# A minibinder for a carboxylesterase surface

The surface this binder covers is a largely greasy patch of helices and loops, with polar side chains around its rim. It belongs to a carboxylesterase type B domain-containing protein from Neoheterodontei, and the binder is a 64-residue fold of strands and helices. Every structure and effect described here is a computed prediction, and none has been confirmed by experiment.

Target sequence: MYDQYDIPTNLDRFDGSMAIVDGYVVPEPPFEAFASGFKMDVPFLVGSAGQEMDGSKPPDDMGTWNKPDYERFVHQRLLTFSPHVADMALKLYPVTANTSARYQWASMVSDIRVNCGNNYLALVAARTLSSPVYRYVNTNRPSKPFGDGGGSIYPFHTHDVYAFFGSLNQYLSPLSASDTAFEQNMRNEVLSFVRTGHPKTAAWSSFPGSTGLISEVVRTVPEYHQPECEFFFANGLWPYSWRQ

Starting binder: MSRDVFLYLKDKKSKRYLLVGLPDDHLEAIAKGDFENEEARRIFESIEKFAEEHNFAIIIFEVR

Folding the sequences together gives this model.
Amino acid sequence: MYDQYDIPTNLDRFDGSMAIVDGYVVPEPPFEAFASGFKMDVPFLVGSAGQEMDGSKPPDDMGTWNKPDYERFVHQRLLTFSPHVADMALKLYPVTANTSARYQWASMVSDIRVNCGNNYLALVAARTLSSPVYRYVNTNRPSKPFGDGGGSIYPFHTHDVYAFFGSLNQYLSPLSASDTAFEQNMRNEVLSFVRTGHPKTAAWSSFPGSTGLISEVVRTVPEYHQPECEFFFANGLWPYSWRQ
Amino acid sequence: MSRDVFLYLKDKKSKRYLLVGLPDDHLEAIAKGDFENEEARRIFESIEKFAEEHNFAIIIFEVR
């Protein structure tokens, strides 16, 4: 059974692009932009969340996983590609005293399915366009479980969209100071880009070499999970990205 | 192979477009004007309020 929201196996086929996830700002209607590829030379902003798939469809018993449970699950799925892929993924996404199985699962799935594809899109855009490219990752943890039932406890798919439109209070009422600051930052950075072609935070420079981490504060890093992305794509995981 | 629905905001000043990424069932509900999906209704009301406040035009576009 295919599950586009989980760590892939080599039997999983993703035979269509997802509808556009958040984070694109383009000067033309998005359909024409996709049809033409990167034929427009305009400023480009792309973003994703650190744990895109959290809260959507986690493995059934993930809440009870200890480190060996996590390692067994990941290994069994990625072993279908090769022992090397499975072994290295566990080294890149280790469960430790300070890093849970849920966090690492969600981070790995997010990287394979969304973040690495967005990073590659940003790289291609930066080499193709003369206009600047900007990339962000939402790293804001919601103050309590967000969404239906058990909800997401990490920055997940559409979290930044809800924040941008000021609708977090529909799920997180009352908002914490952190939730409110995150809403303000998402709005201010994206509106600045839409209106001027540049994010608001001065230290957030064009990609590559700078990625905005948007949370209750906005930080920049030289790269986000680049070694992980290079590893997965060099080892046959590109077809399992939503951006393929 | 299903129909895709796109929701984007056009900034009336800069003429740039913001693609709004939502779950497919939300986008379908918004396109049909069918608000039995309460989450779709609430986010769309937030989008409408934002667009009015910040001077965006709302565009809903279907691809066959």

Each round applies several swaps to the parent, the best design so far. Swaps always refer to binder residues.

## The strands and their loops

Do Y8M, Y17W, L22E and V63Y cost any predicted binding? Yes, a great deal, and the variant has no reliable placement on the target. In the parent, Y8 on the first strand rests against target P30, loop residue L22 grazes target T158 and V161, and Y17 and V63 make no lasting contact. A charge near a greasy surface may be costly, but no swap is isolated.

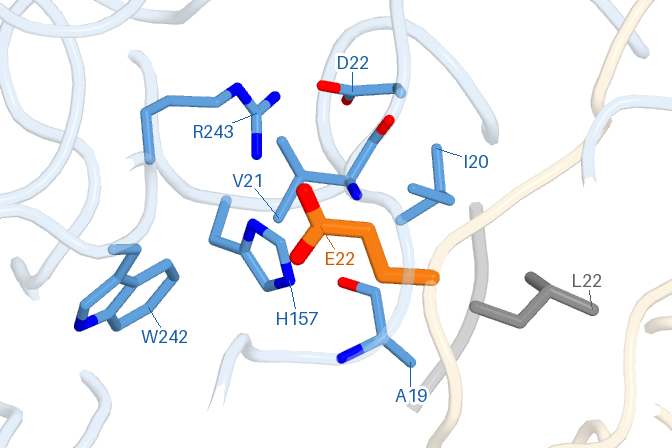
L22E near target I20, V21 and D22, with the variant laid onto the parent's pose and the old side chain gray, the new one orange and target residues blue. Dashes in these pictures mark polar contacts in a single prediction; some don't hold up in repeat predictions, and the text doesn't count them.

Does predicted binding rise after L19E, F50L, F56L and V63I? No, it falls steeply, leaving no trustworthy pose. The parent's L19 touches target I20, F50 on the second helix covers target F164, F165, R187 and L191, and F56 on the third strand covers target L191 and V194. Shrinking both rings while charging position 19 may remove too much nonpolar contact at once.

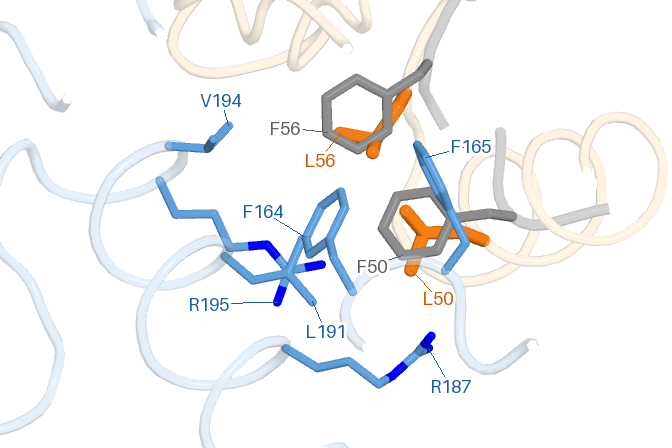
F50L and F56L beside target F164, F165, L191 and V194.

Is the variant with S14T, R16M, L19Y and S46N predicted to bind worse than the parent? No, better, and it becomes the parent. The pose shifts, with T14 keeping serine's hydrogen bond to the backbone of target V194. M16 gives up arginine's bond to that backbone but nestles against target P43, F193 and V194, a nonpolar spot that plausibly suits methionine. N46 bonds to target S167 where serine reached Q170, while Y19 loses the touch on target I20. The gain belongs to the set.

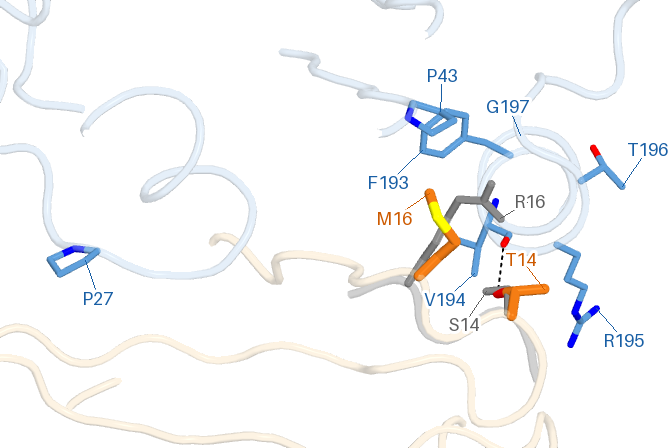
R16M and S14T near target P43, F193, V194 and R195.

Do F6Y, L22E and F56L improve predicted binding? No, they make it far worse, and no dependable pose emerges. F6 on the first strand only brushes target E28, and L22 is similarly peripheral. Losing F56's ring over target L191 and V194 is a reasonable suspect, though L22E has also appeared in an earlier loss.

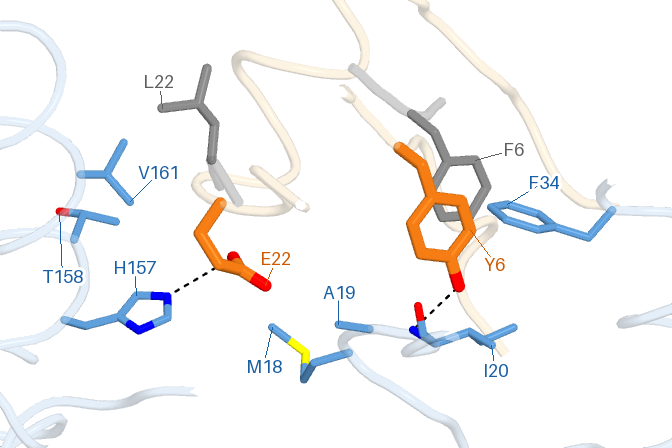
F6Y and L22E with target I20, F34, T158 and V161.

Is there a predicted cost to F6L, Y19H, V20Y and P23R? Yes, a heavy one, with the binder's position left uncertain. F6 and Y19 offer little direct contact, but loop residues V20 and P23 lie against target F165 and T158. Tyrosine could crowd a space that fits valine, and replacing proline could loosen the loop.

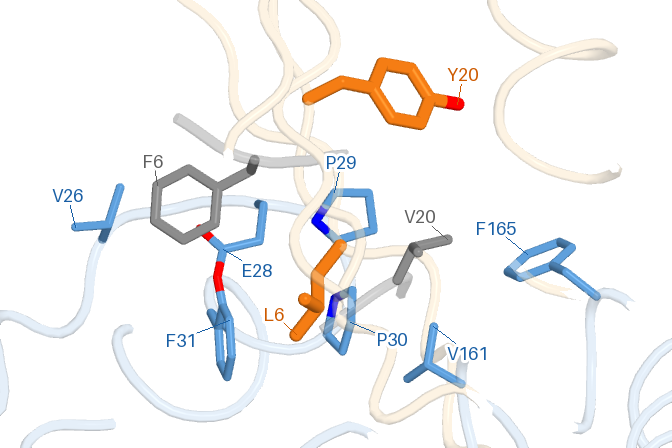
F6L and V20Y near target E28, P30, V161 and F165, with the variant laid onto the parent's pose.

Does computed binding go up with D4S, Y8F, V20E and E39D? No, it drops, and the pose moves. Position 4 stays out of contact, while F8 loses tyrosine's hold on target P29 and P30. E20 puts a carboxylate against nonpolar target V161 and F165. On the second helix, D39 gains hydrogen bonds to target Q170 and Y171 but sits near the like charge of target D148. The awkward charges and lost packing may outweigh those bonds.

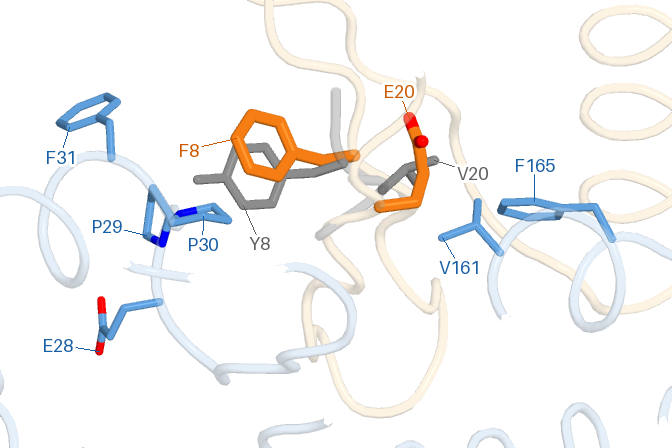
V20E and Y8F with target P29, P30, V161 and F165.

Is the Y8L, Y17W and F56P variant a weaker predicted binder than the parent? Yes, much weaker, with no settled pose. The parent's Y8 meets target P29 and P30, and Y17 on the second strand also meets P29; aromatic rings often stack well on prolines. Proline at 56 both removes a contacting ring and lacks the backbone NH a strand normally uses, so the fold may suffer too.

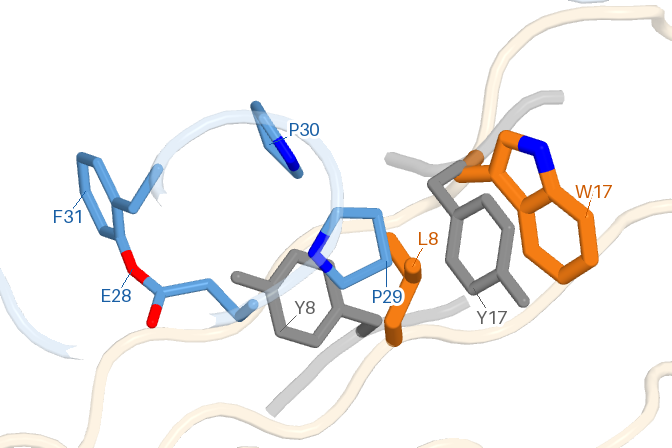
Y17W and Y8L near target P29 and P30, with the variant laid onto the parent's pose.

## Along the target's helices

Is binding predicted to improve with D4N, T14I, I43A and F56M? No, it is far worse, and the complex cannot be placed with confidence. D4 is away from the contact surface, but isoleucine at 14 has no hydroxyl to offer the backbone of target V194. Alanine at 43 has less reach toward target Y162, and methionine replaces the ring over target L191 and V194. Any of these three could contribute.

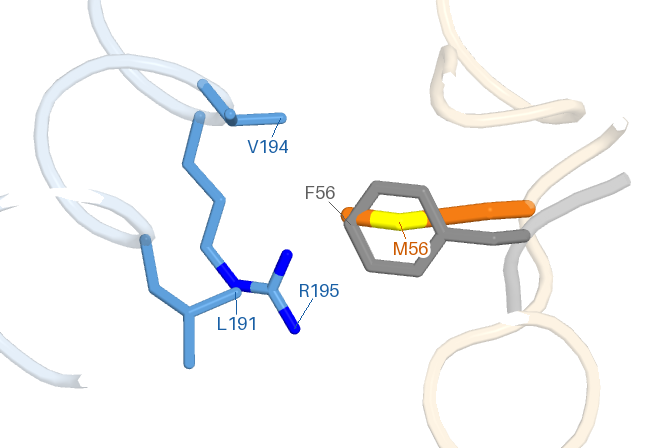
F56M beside target L191, V194 and R195.

Do F6H, D11S and R42I give up any modelled binding? Yes, a lot, and the binder shifts. H6 loses the faint touch on target E28, and S11 only skims target V194, which aspartate lay against. On the second helix, I42 still meets target Q170 as arginine did. These modest contact changes do not explain so large a loss.

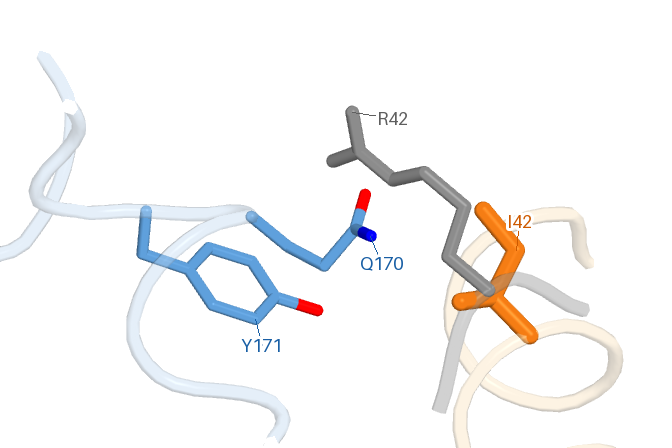
R42I beside target Q170 and Y171.

Does predicted binding climb after F6W, Y17F and F56Y? No, it falls sharply, and no credible pose remains. All three stay aromatic, but position 6 grows near target E28, position 17 loses its hydroxyl near target P29, and position 56 gains one by target L191 and V194. That nonpolar pair may prefer a plain ring, although F56 is never changed alone.

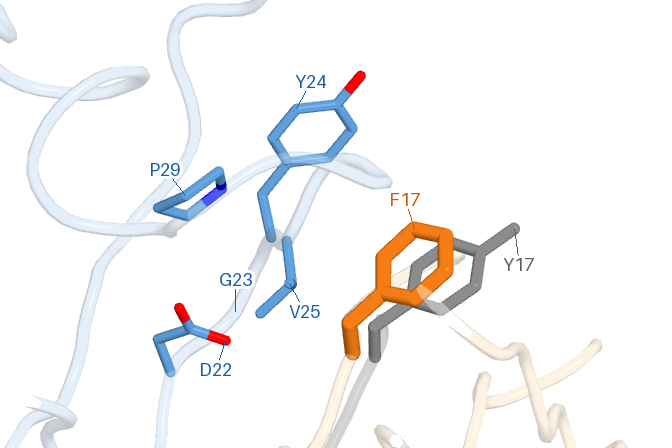
Y17F near target Y24, V25 and P29.

Is the R42H and F61N variant expected to bind worse than the parent? No, the two are comparable, and the parent stays. The pose shifts and H42 only grazes target Q170, while position 61 on the third strand has no lasting contact before or after. Close contact from position 42 seems dispensable here.

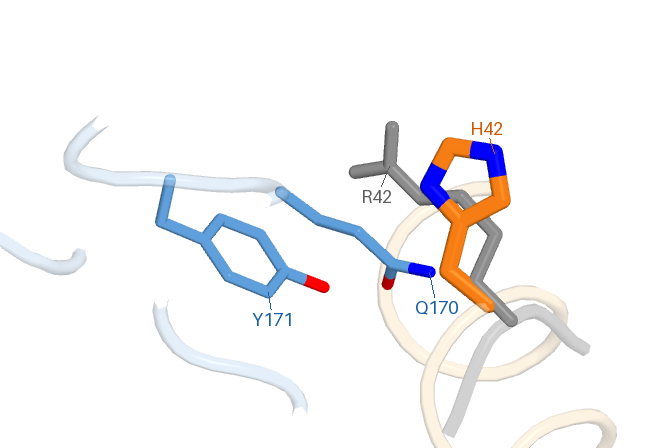
R42H near target Q170 and Y171.

Do D11H and E39N improve predicted binding? Yes, and both are carried forward. H11 keeps the contact with target V194. Where glutamate hardly reached target Y171, N39 lies against it, hydrogen-bonds to it and bonds through backbone to target Q170. Aspartate made these contacts too, but neutral asparagine avoids its repulsion with target D148, which may help. As the pose shifts, binder Y8 also bonds to target Y24, and binder M16 and Y19 reach target V25 and I20. Neither swap can take sole credit.

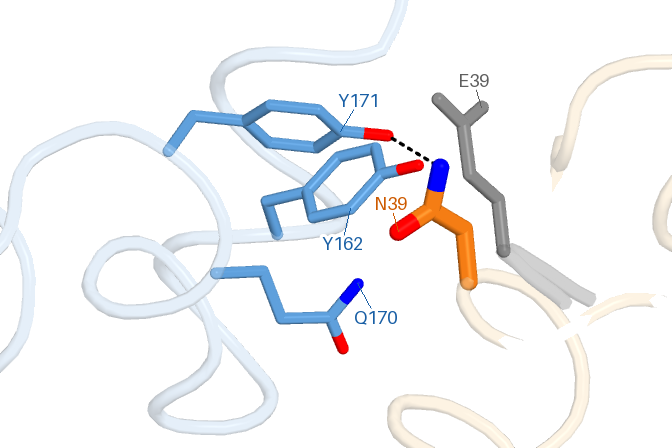
E39N with target Y162, Q170 and Y171.

Do R42K, F50L and H54E cost anything in predicted binding? No, they gain, and this variant is the new parent. K42 still rests on target Q170. L50 lets go of target L191 but keeps F164, F165 and R187, and binder N46 now touches F165 too. At the end of the second helix, E54 retains contact with target L191 and turns histidine's hydrogen bond with target R195 into a salt bridge. That charge pairing is a plausible source of the gain. The result also shows that F50L, part of an earlier loss, can be tolerated.

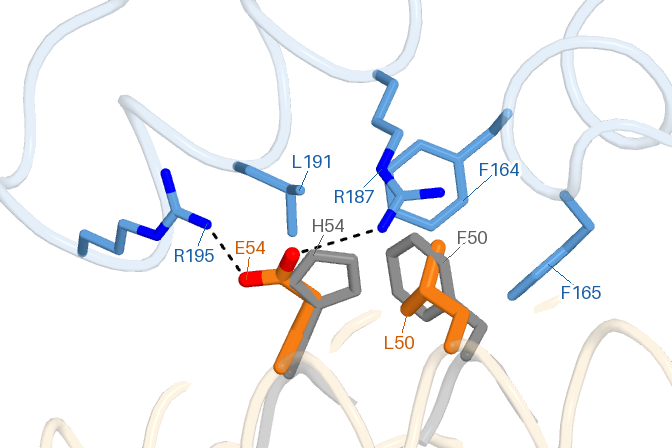
F50L and H54E with target F164, F165, R187, L191 and R195.

## The central patch and its rim

Does modelled binding rise with Y8H, Y19M, N39R and L50A? No, it drops a long way. H8 loses target P30. In this parent, Y19 lies against target Y24 and pairs with it backbone to backbone, whereas M19 touches target V21 instead. R39 stays against target Y171 without asparagine's hydrogen bonds, and A50 reaches only target F165. Binder H26 also loses its bond to target Y162, and binder N46 its touch on F165, so the damage appears widespread.

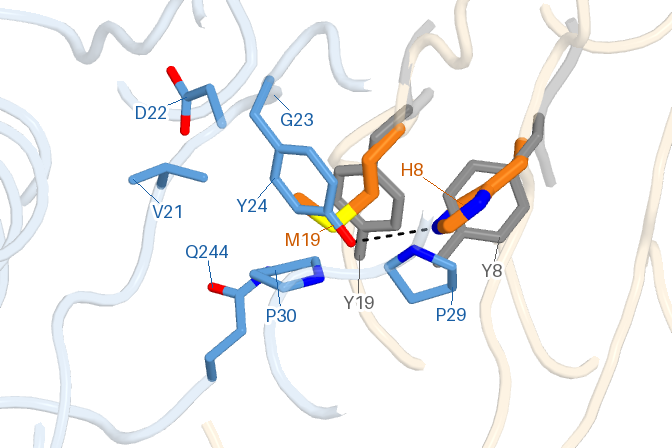
Y19M and Y8H near target V21, Y24, P29 and P30.

Is the G21P and A40V variant worse in predicted binding? No, it is about level, and the parent is kept. Proline in the loop settles against target V161, which glycine only brushed, and position 40 stays off the target. Binder I43 trades target S167 for F165, and the bond from binder H26 to target Y162 disappears. The gains and losses may simply cancel.

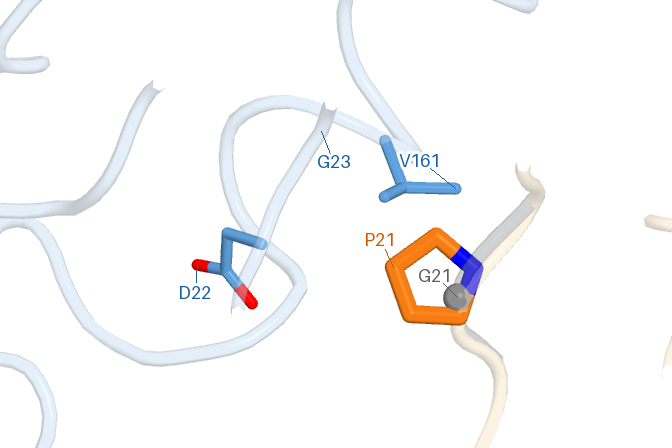
G21P near target D22, G23 and V161.

Do M16P, I47L and E54N improve computed binding? No, it is far worse, with no reliable pose. Proline could distort the strand where M16 meets target P43 and V194. Leucine reshapes the side chain that sits against target F165, and neutral asparagine cannot form E54's salt bridge with target R195. Their separate effects are unknown.

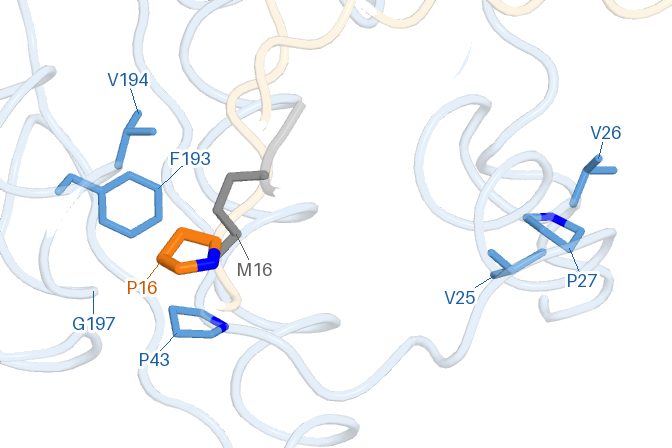
M16P near target P27, P43, F193 and V194.

Is any predicted binding lost with G21M, I43K and E53W? Yes, a large amount, and the placement becomes uncertain. G21 only skirts target T158 and V161, and E53 target R187, so both swaps add bulk at the margins. I43 is more engaged, touching target Y162 and S167 and bonding through backbone to target Q170. Lysine there may bring a charge into a snug site.

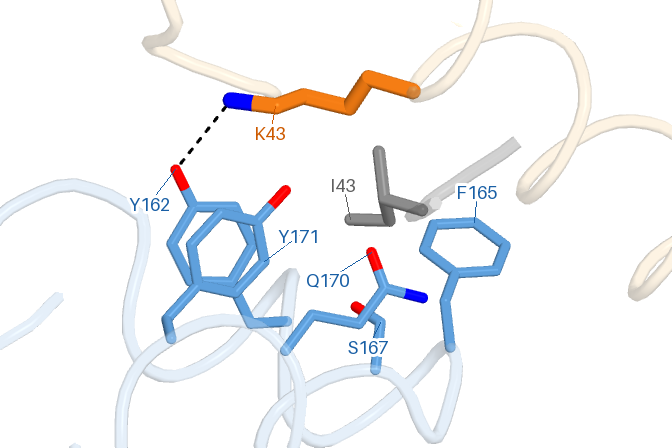
I43K among target Y162, F165, S167 and Q170.

## What this surface asks of a binder

The best design carries D11H, S14T, R16M, L19Y, E39N, R42K, S46N, F50L and H54E. It is predicted to bind far better than the start, with a confidently modelled interface.

Final binder: MSRDVFLYLKHKKTKMYLYVGLPDDHLEAIAKGDFENENARKIFENIEKLAEEENFAIIIFEVR

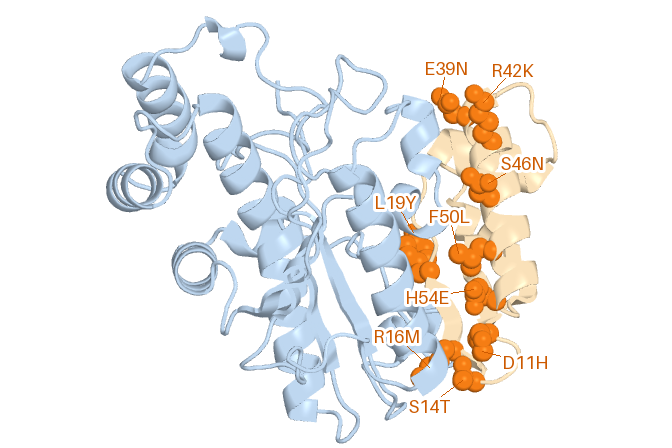
The whole final complex, with the target pale blue, the binder pale orange and side chains that differ from the start as orange spheres.

The predictions favor nonpolar side chains in the middle. Binder L9, L18, V20, I47 and L50 cover target F164 and F165, F56 covers target L191 and V194, and M16 reaches target P43. Binder tyrosines 8 and 17 meet the target's P29 and P30, while the backbones of binder residues 17 and 19 pair with target V26 and Y24.

At the rim, the predictions favor matched polar groups: a small hydroxyl at binder position 14 for the backbone of target V194, neutral amides at 39 and 46 for target Y171 and S167, and an acid at 54 for target R195.

They disfavor variants that replace F56 or Y8, put charge at 20, 22 or 43, place proline in the contacting strands, or cut 43 or 50 down to alanine. Because every swap comes with others, these warnings apply to combinations and remain inferences for any single residue.